Target, a Streptococcus copper chaperone (possibly a single domain): MEKTYHIDGLKCQGCADNVTKRFSELKKVNDVKVDLDKKEVRITGNPSKWSLKRALKGTNYELGAEI

Starting antibody Fv: VH: QVQLVQSGAEVKKPGSSVKVSCKASGGTSYAYQIHWVRQAPGQGLEWMGGINMHNGYTDYNQRFKGRVTITADESTSTAYMELSSLRSEDTAVYYCARYGLTYTTRHALYYWGQGTLVTVSS VL: DIVMTQTPLSLSVTPGQPASISCRSSQSLYDSFFGNALHWYLQKPGQSPQLLIYFASNRASGVPDRFSGSGSGTDFTLKISRVEAEDVGVYYCMQTLKKPYTFGQGTKLEIK

Antibody residues carry H: or L: and are numbered sequentially along each chain; target residues have no prefix. All structures and binding outcomes here were computed, not measured.

The site spanned helix, loop and strand. In the starting model, CDR-H1 lay along the helical stretch from Thr20 to Glu25, and CDR-H2 met Glu25 through Asn30. CDR-H3 bridged the helix and the neighbouring strand, while CDR-L1 covered the strand surface around Lys33 and Arg42. Each mutant was built on and compared with the incumbent, the best design so far.

## Mutant 1: L:Asp31 and L:Phe34

On a quick pass, L:Asp31→Glu with L:Phe34→Trp seemed binding-neutral in the prediction. The longer acid kept the salt bridge to Arg42, and tryptophan rested against Lys33 as phenylalanine had. Neither change was kept.

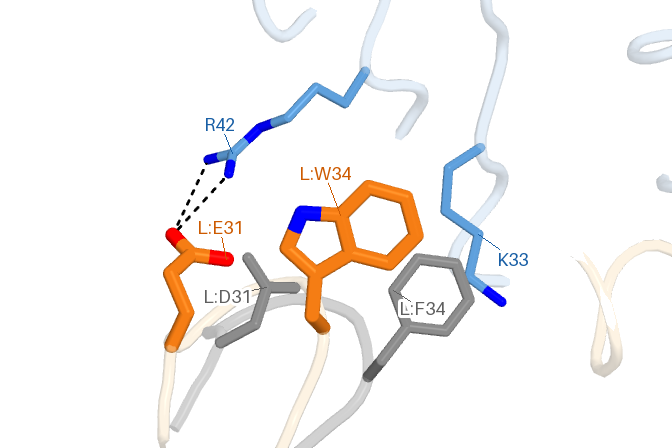
L:Asp31→Glu and L:Phe34→Trp beside Lys33 and Arg42, with old side chains gray, new ones orange and target residues blue. Throughout, dashed lines are the polar contacts of just the one model drawn; only those that persist from model to model count as bonds in the text.

## Mutant 2: H:Asn52

The sequence containing H:Asn52→Asp was predicted to bind far more loosely. This CDR-H2 asparagine had hydrogen-bonded to both the backbone and side chain of Asn30. The mutant could not be placed reliably, so the cause remained an inference: aspartate adds a charge and lacks the amide's hydrogen-bond donor.

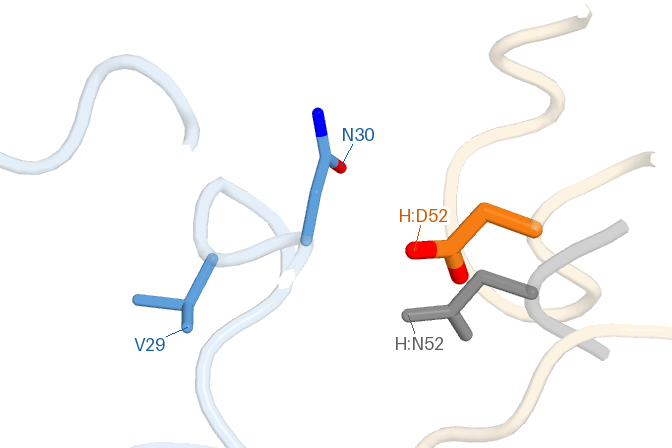
H:Asn52→Asp near Val29 and Asn30.

## Mutant 3: H:Asn55

H:Asn55→His left the antibody a weaker predicted binder. Asparagine had hydrogen-bonded to the backbone of Lys27 and Val29, and with histidine no dependable binding geometry emerged. A ring may have been too bulky so close to the target's main chain.

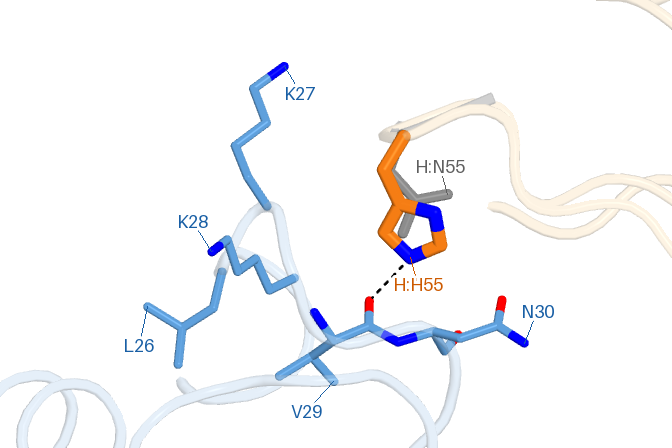
H:Asn55→His alongside Leu26 through Asn30.

## Mutant 4: H:Asn55

A quick look at H:Asn55→Arg suggested it hurt predicted binding badly. The complex was again uncertain. Arginine probably compounded the crowding, and it would also bring positive charge near Lys27.

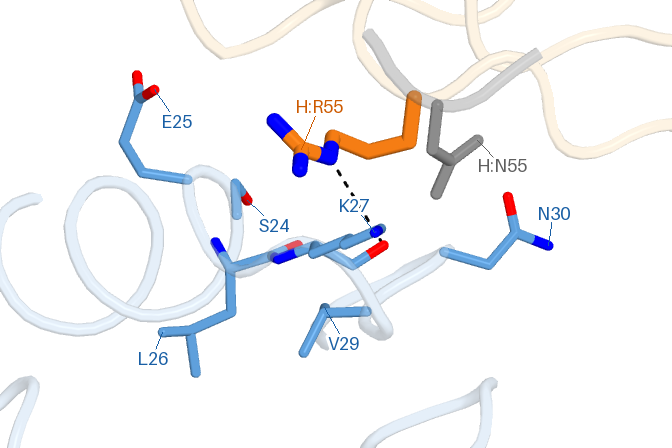
H:Asn55→Arg near Glu25, Lys27, Val29 and Asn30.

## Mutant 5: H:Leu101

With H:Leu101→Arg, the sequence was expected to bind about as tightly as before. Neither residue made lasting contact with the target from this CDR-H3 position. Nearby H:Arg106 lost its salt bridge to Asp31 and its hydrogen bond to the Val32 backbone; the contacts did not explain why that cost so little. The starting design remained the incumbent.

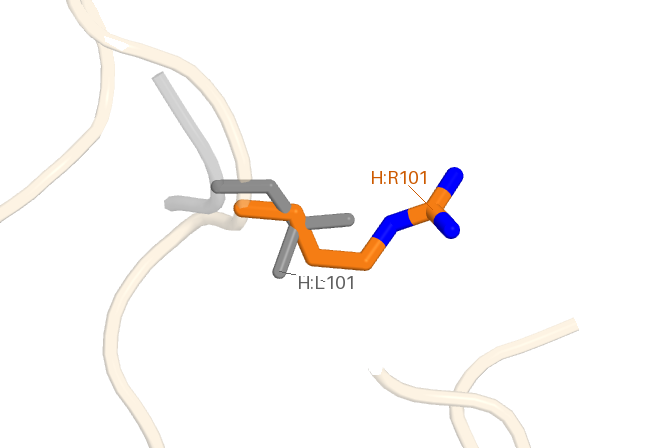
H:Leu101→Arg, with no target residue close enough to draw.

## Mutant 6: H:Tyr32 and H:Asn55

Together, H:Tyr32→Pro and H:Asn55→Ser made the antibody a stronger predicted binder. In CDR-H1, tyrosine had leaned on Ser24 and hydrogen-bonded to Glu25, whereas proline only grazed Ser24. Serine gave up asparagine's bonds to the target backbone and just brushed Lys27, Val29 and Asn30. Elsewhere, H:Tyr57 gained a hydrogen bond to the Asn46 backbone, and H:Asn52 lost its bond to the Asn30 side chain.

Smaller residues may have let the loops settle differently, consistent with the poor showing of histidine and arginine at H:55. Neither change could be credited alone, and both passed into the new incumbent.

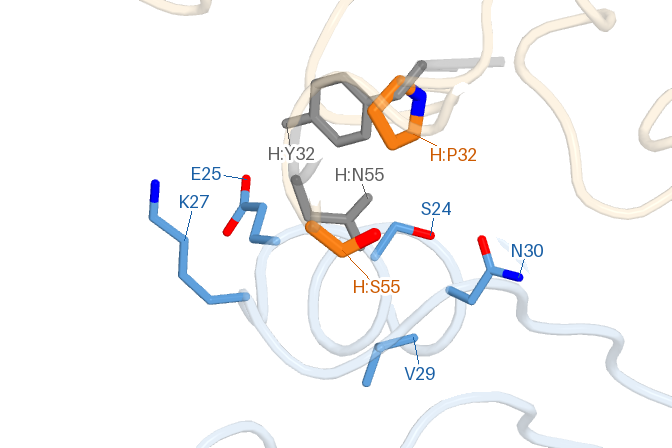
H:Tyr32→Pro and H:Asn55→Ser with Ser24, Glu25, Lys27, Val29 and Asn30.

## Mutant 7: H:Tyr103

At first pass, H:Tyr103→Pro appeared to hurt computed binding. This CDR-H3 tyrosine had nestled against Gln13, Ala16, Val34 and Leu36, its backbone hydrogen-bonding to Asp17 and Lys33. Proline kept the Lys33 bond but lay only against Asp17, and H:Arg106 came away from Thr20. The small ring presumably could not span helix and strand.

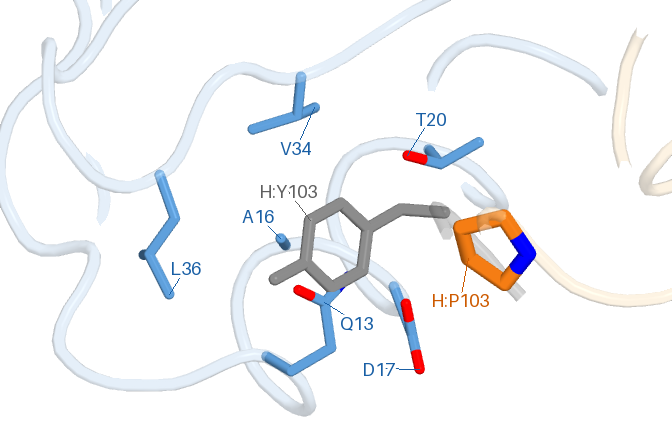
H:Tyr103→Pro among Gln13, Ala16, Asp17, Thr20, Val34 and Leu36.

## Mutant 8: H:Thr102 and L:Phe33

The sequence carrying H:Thr102→His and L:Phe33→Glu bound far more loosely in the prediction. The threonine had scarcely reached Asp17, but the phenylalanine had covered Thr4, Lys33, Val34, Asp35, Glu40, Val41 and Arg42. No trustworthy pose resulted. A carboxylate near Asp35 and Glu40 was a plausible cause, although the two changes were not separated.

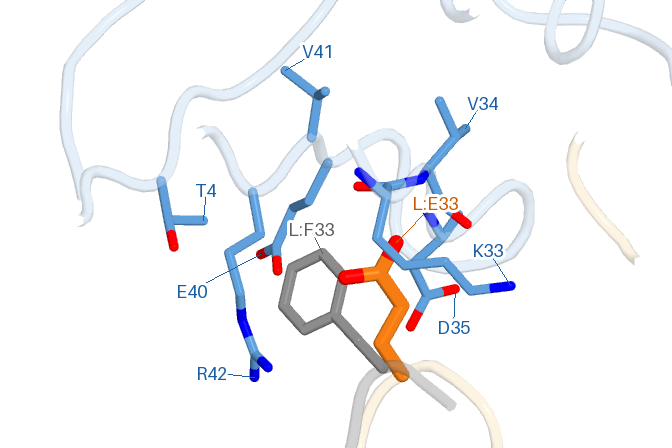
L:Phe33→Glu laid onto the incumbent's pose, near Lys33, Asp35, Glu40 and Arg42.

## Mutant 9: L:Phe33

L:Phe33→Asn left a much weaker predicted binder, whose position on the target was unresolved. A large loss here therefore did not require a negative charge. The phenyl ring probably lay on the nonpolar stems of the surrounding charged residues, which a small amide would cover poorly.

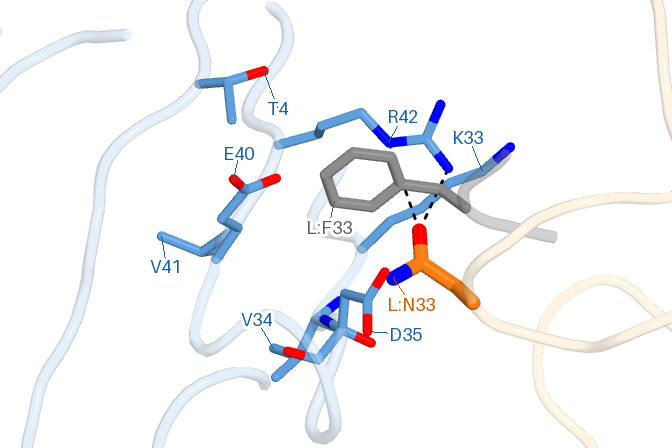
L:Phe33→Asn with Thr4, Lys33 to Asp35, and Glu40 to Arg42.

## Mutant 10: L:Phe33

A quick check of L:Phe33→Leu pointed to reduced binding in the model. Leucine still touched Lys33, Asp35 and Arg42 but no longer reached Thr4, Val34, Glu40 or Val41. Hydrophobicity apparently preserved part of the interaction, without replacing a broad, flat ring.

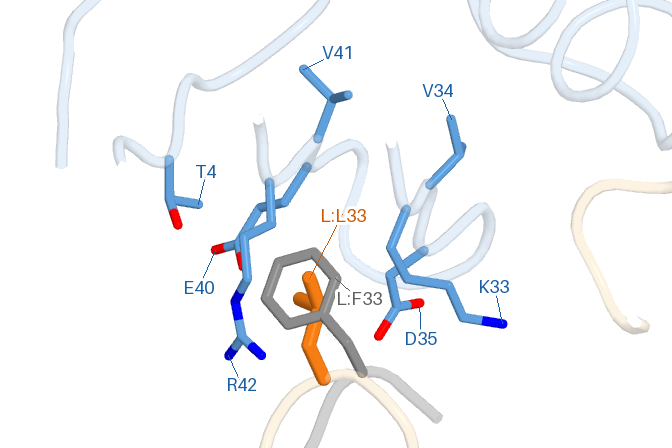
L:Phe33→Leu against the strands bearing Lys33, Asp35 and Arg42.

## Mutant 11: L:Phe33

The sequence containing L:Phe33→Trp was computed to hold the target more loosely. Tryptophan covered the same residues as phenylalanine, but L:Asp31 lost its salt bridge to Arg42. The larger ring may have fitted only at its neighbour's expense.

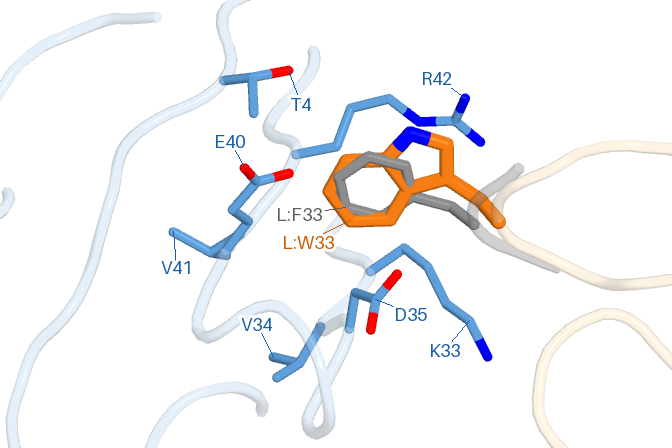
L:Phe33→Trp near Thr4, Lys33, Glu40 and Arg42.

## Mutant 12: H:Met53

H:Met53→Ile yielded a stronger predicted binder. Neither side chain steadily engaged the target, although H:Ser29 gained contact with Lys21. The effect looked indirect: a β-branched residue might have steadied CDR-H2, but the contacts did not establish that. This mutant became the incumbent.

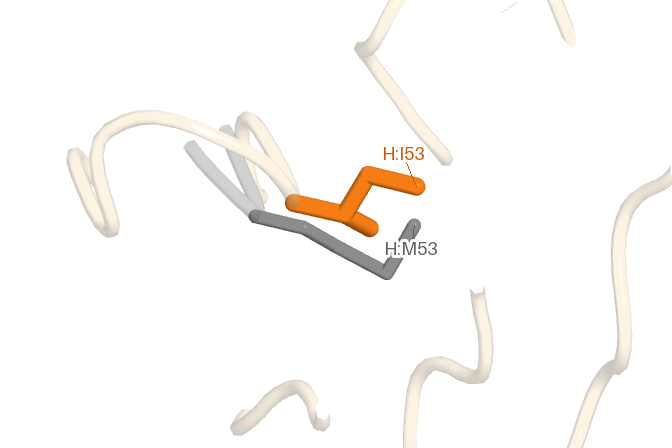
H:Met53→Ile, with no target residue within drawing range.

## Mutant 13: H:Tyr103

On a quick pass, H:Tyr103→Arg seemed to hurt predicted binding severely. Tyrosine had contacted Gln13, Ala16 and Leu36, with backbone hydrogen bonds to Asp17 and Lys33. Arginine retained only Gln13. H:Ser29 also parted from Lys21, and H:His54 lost its packing against Glu25. Taken with the proline result, this suggested that the partly nonpolar patch needed an aromatic surface as well as reach.

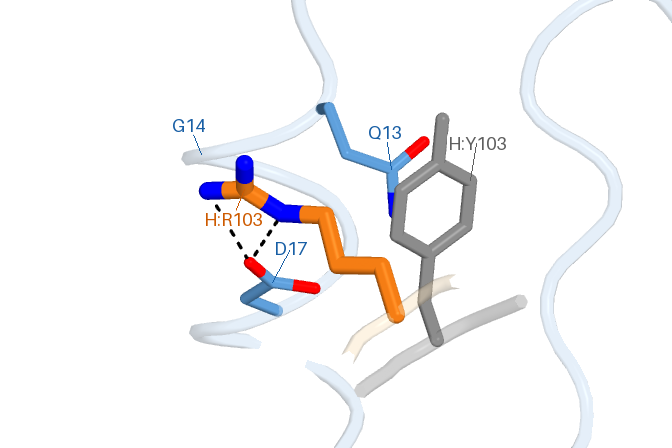
H:Tyr103→Arg near Gln13, Gly14 and Asp17, with the old binder laid onto the new pose.

## Mutant 14: H:Tyr57

With H:Tyr57→Leu, the sequence was modelled as binding more loosely. This CDR-H2 tyrosine had lain across Lys28, Val29, Asn30 and Gly45 and hydrogen-bonded to the backbones of Lys28 and Asn46. Leucine, shorter and without a hydroxyl, met only Asn30. H:His54 also lost its hold on Glu25, and H:Ser29 its contact with Lys21, so the tyrosine may have helped seat both loops.

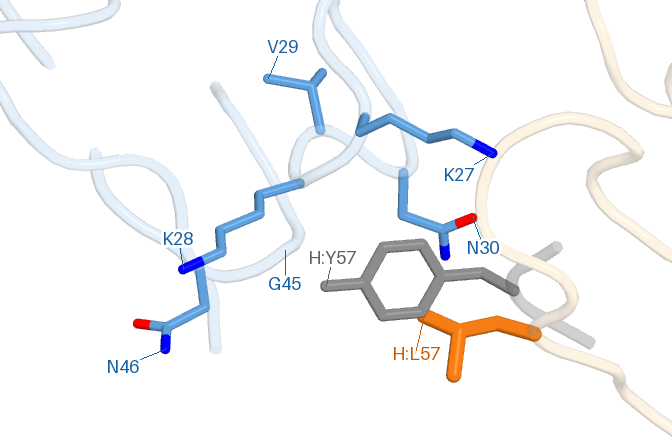
H:Tyr57→Leu beside Lys27 through Asn30, Gly45 and Asn46.

## Mutant 15: L:Phe34

L:Phe34→Thr left the antibody a stronger binder by prediction. Phenylalanine had pressed against Lys33, which threonine hardly reached. Across the interface, H:Tyr30 gained a hydrogen bond to Asp17, contact with Thr20 and a bond from its own backbone to Ser24. Meanwhile, H:Tyr103 lost its backbone bond to Lys33, and L:Phe33 drew away from Thr4.

Removing the ring may have let the antibody tilt toward the helix, whereas the earlier tryptophan, tested only in a pair, had preserved the bulk. Threonine was carried into the new incumbent.

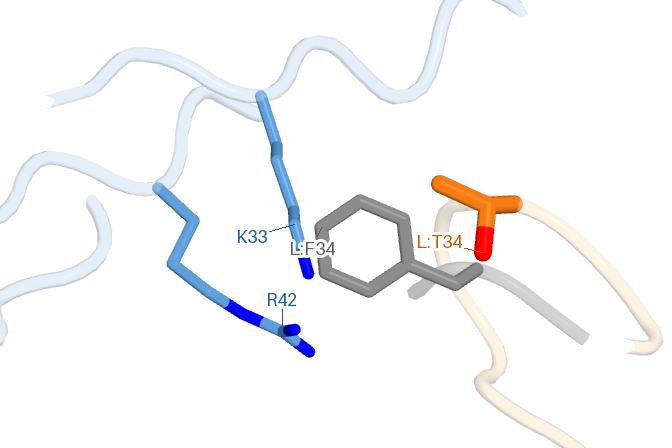
L:Phe34→Thr next to Lys33 and Arg42.

## Mutant 16: L:Phe33

A quick look at L:Phe33→Met indicated that it hurt predicted binding. Methionine kept most of the ring's partners but missed Val34. L:Thr34 closed onto Lys33, while H:Tyr30 lost its recent contacts with Asp17, Thr20 and Ser24. A flexible chain perhaps set the antibody's orientation less well than a rigid ring.

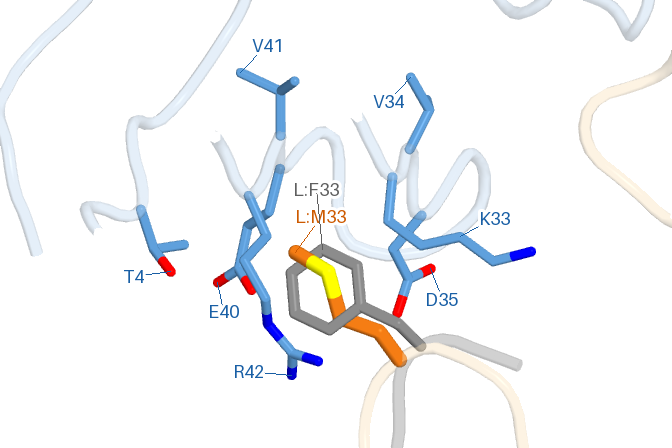
L:Phe33→Met near Lys33, Val34, Asp35, Glu40 and Arg42.

## Overall best

Mutant 15 ranked highest, with predicted binding far better than the start. It carried H:Tyr32→Pro, H:Met53→Ile, H:Asn55→Ser and L:Phe34→Thr.

Final sequence: VH: QVQLVQSGAEVKKPGSSVKVSCKASGGTSYAPQIHWVRQAPGQGLEWMGGINIHSGYTDYNQRFKGRVTITADESTSTAYMELSSLRSEDTAVYYCARYGLTYTTRHALYYWGQGTLVTVSS VL: DIVMTQTPLSLSVTPGQPASISCRSSQSLYDSFTGNALHWYLQKPGQSPQLLIYFASNRASGVPDRFSGSGSGTDFTLKISRVEAEDVGVYYCMQTLKKPYTFGQGTKLEIK

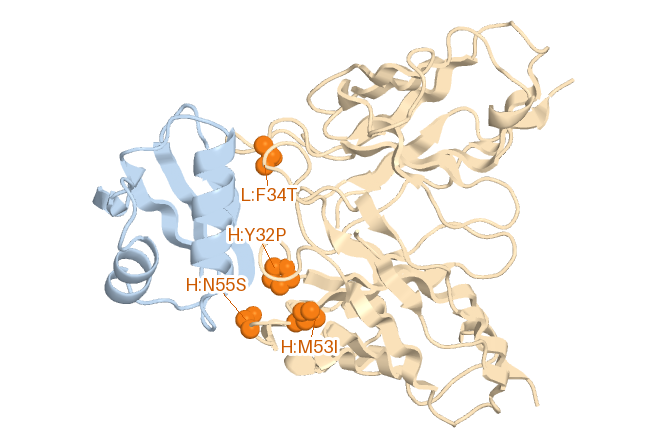
The whole final complex, with the target pale blue, the binder pale orange and side chains that differ from the start as orange spheres.

## What the target wanted

The predictions favored three aromatic anchors: L:Phe33 on the strand surface, H:Tyr103 between the helix and Val34/Leu36, and H:Tyr57 bridging the Lys28 and Asn46 loops. Every replacement tried at these positions fared worse, even tryptophan at L:33. They also favored an amide over an acid at H:52, facing Asn30.

Polar contacts surrounded these anchors in the final model. L:Asp31 paired with Arg42, H:Glu74 with Lys27, H:Arg106 and H:His107 with Asp31, H:His54 with the Glu25 backbone, and H:Tyr30 with Asp17. Their individual worth was not isolated.

Beside the anchors, the predictions preferred compact residues with little direct contact: threonine at L:34, isoleucine at H:53, and proline at H:32 together with serine at H:55. The choices to avoid were bulky residues at H:55, aspartate at H:52 and substitution of the anchors, especially a polar side chain at L:33 or arginine at H:103.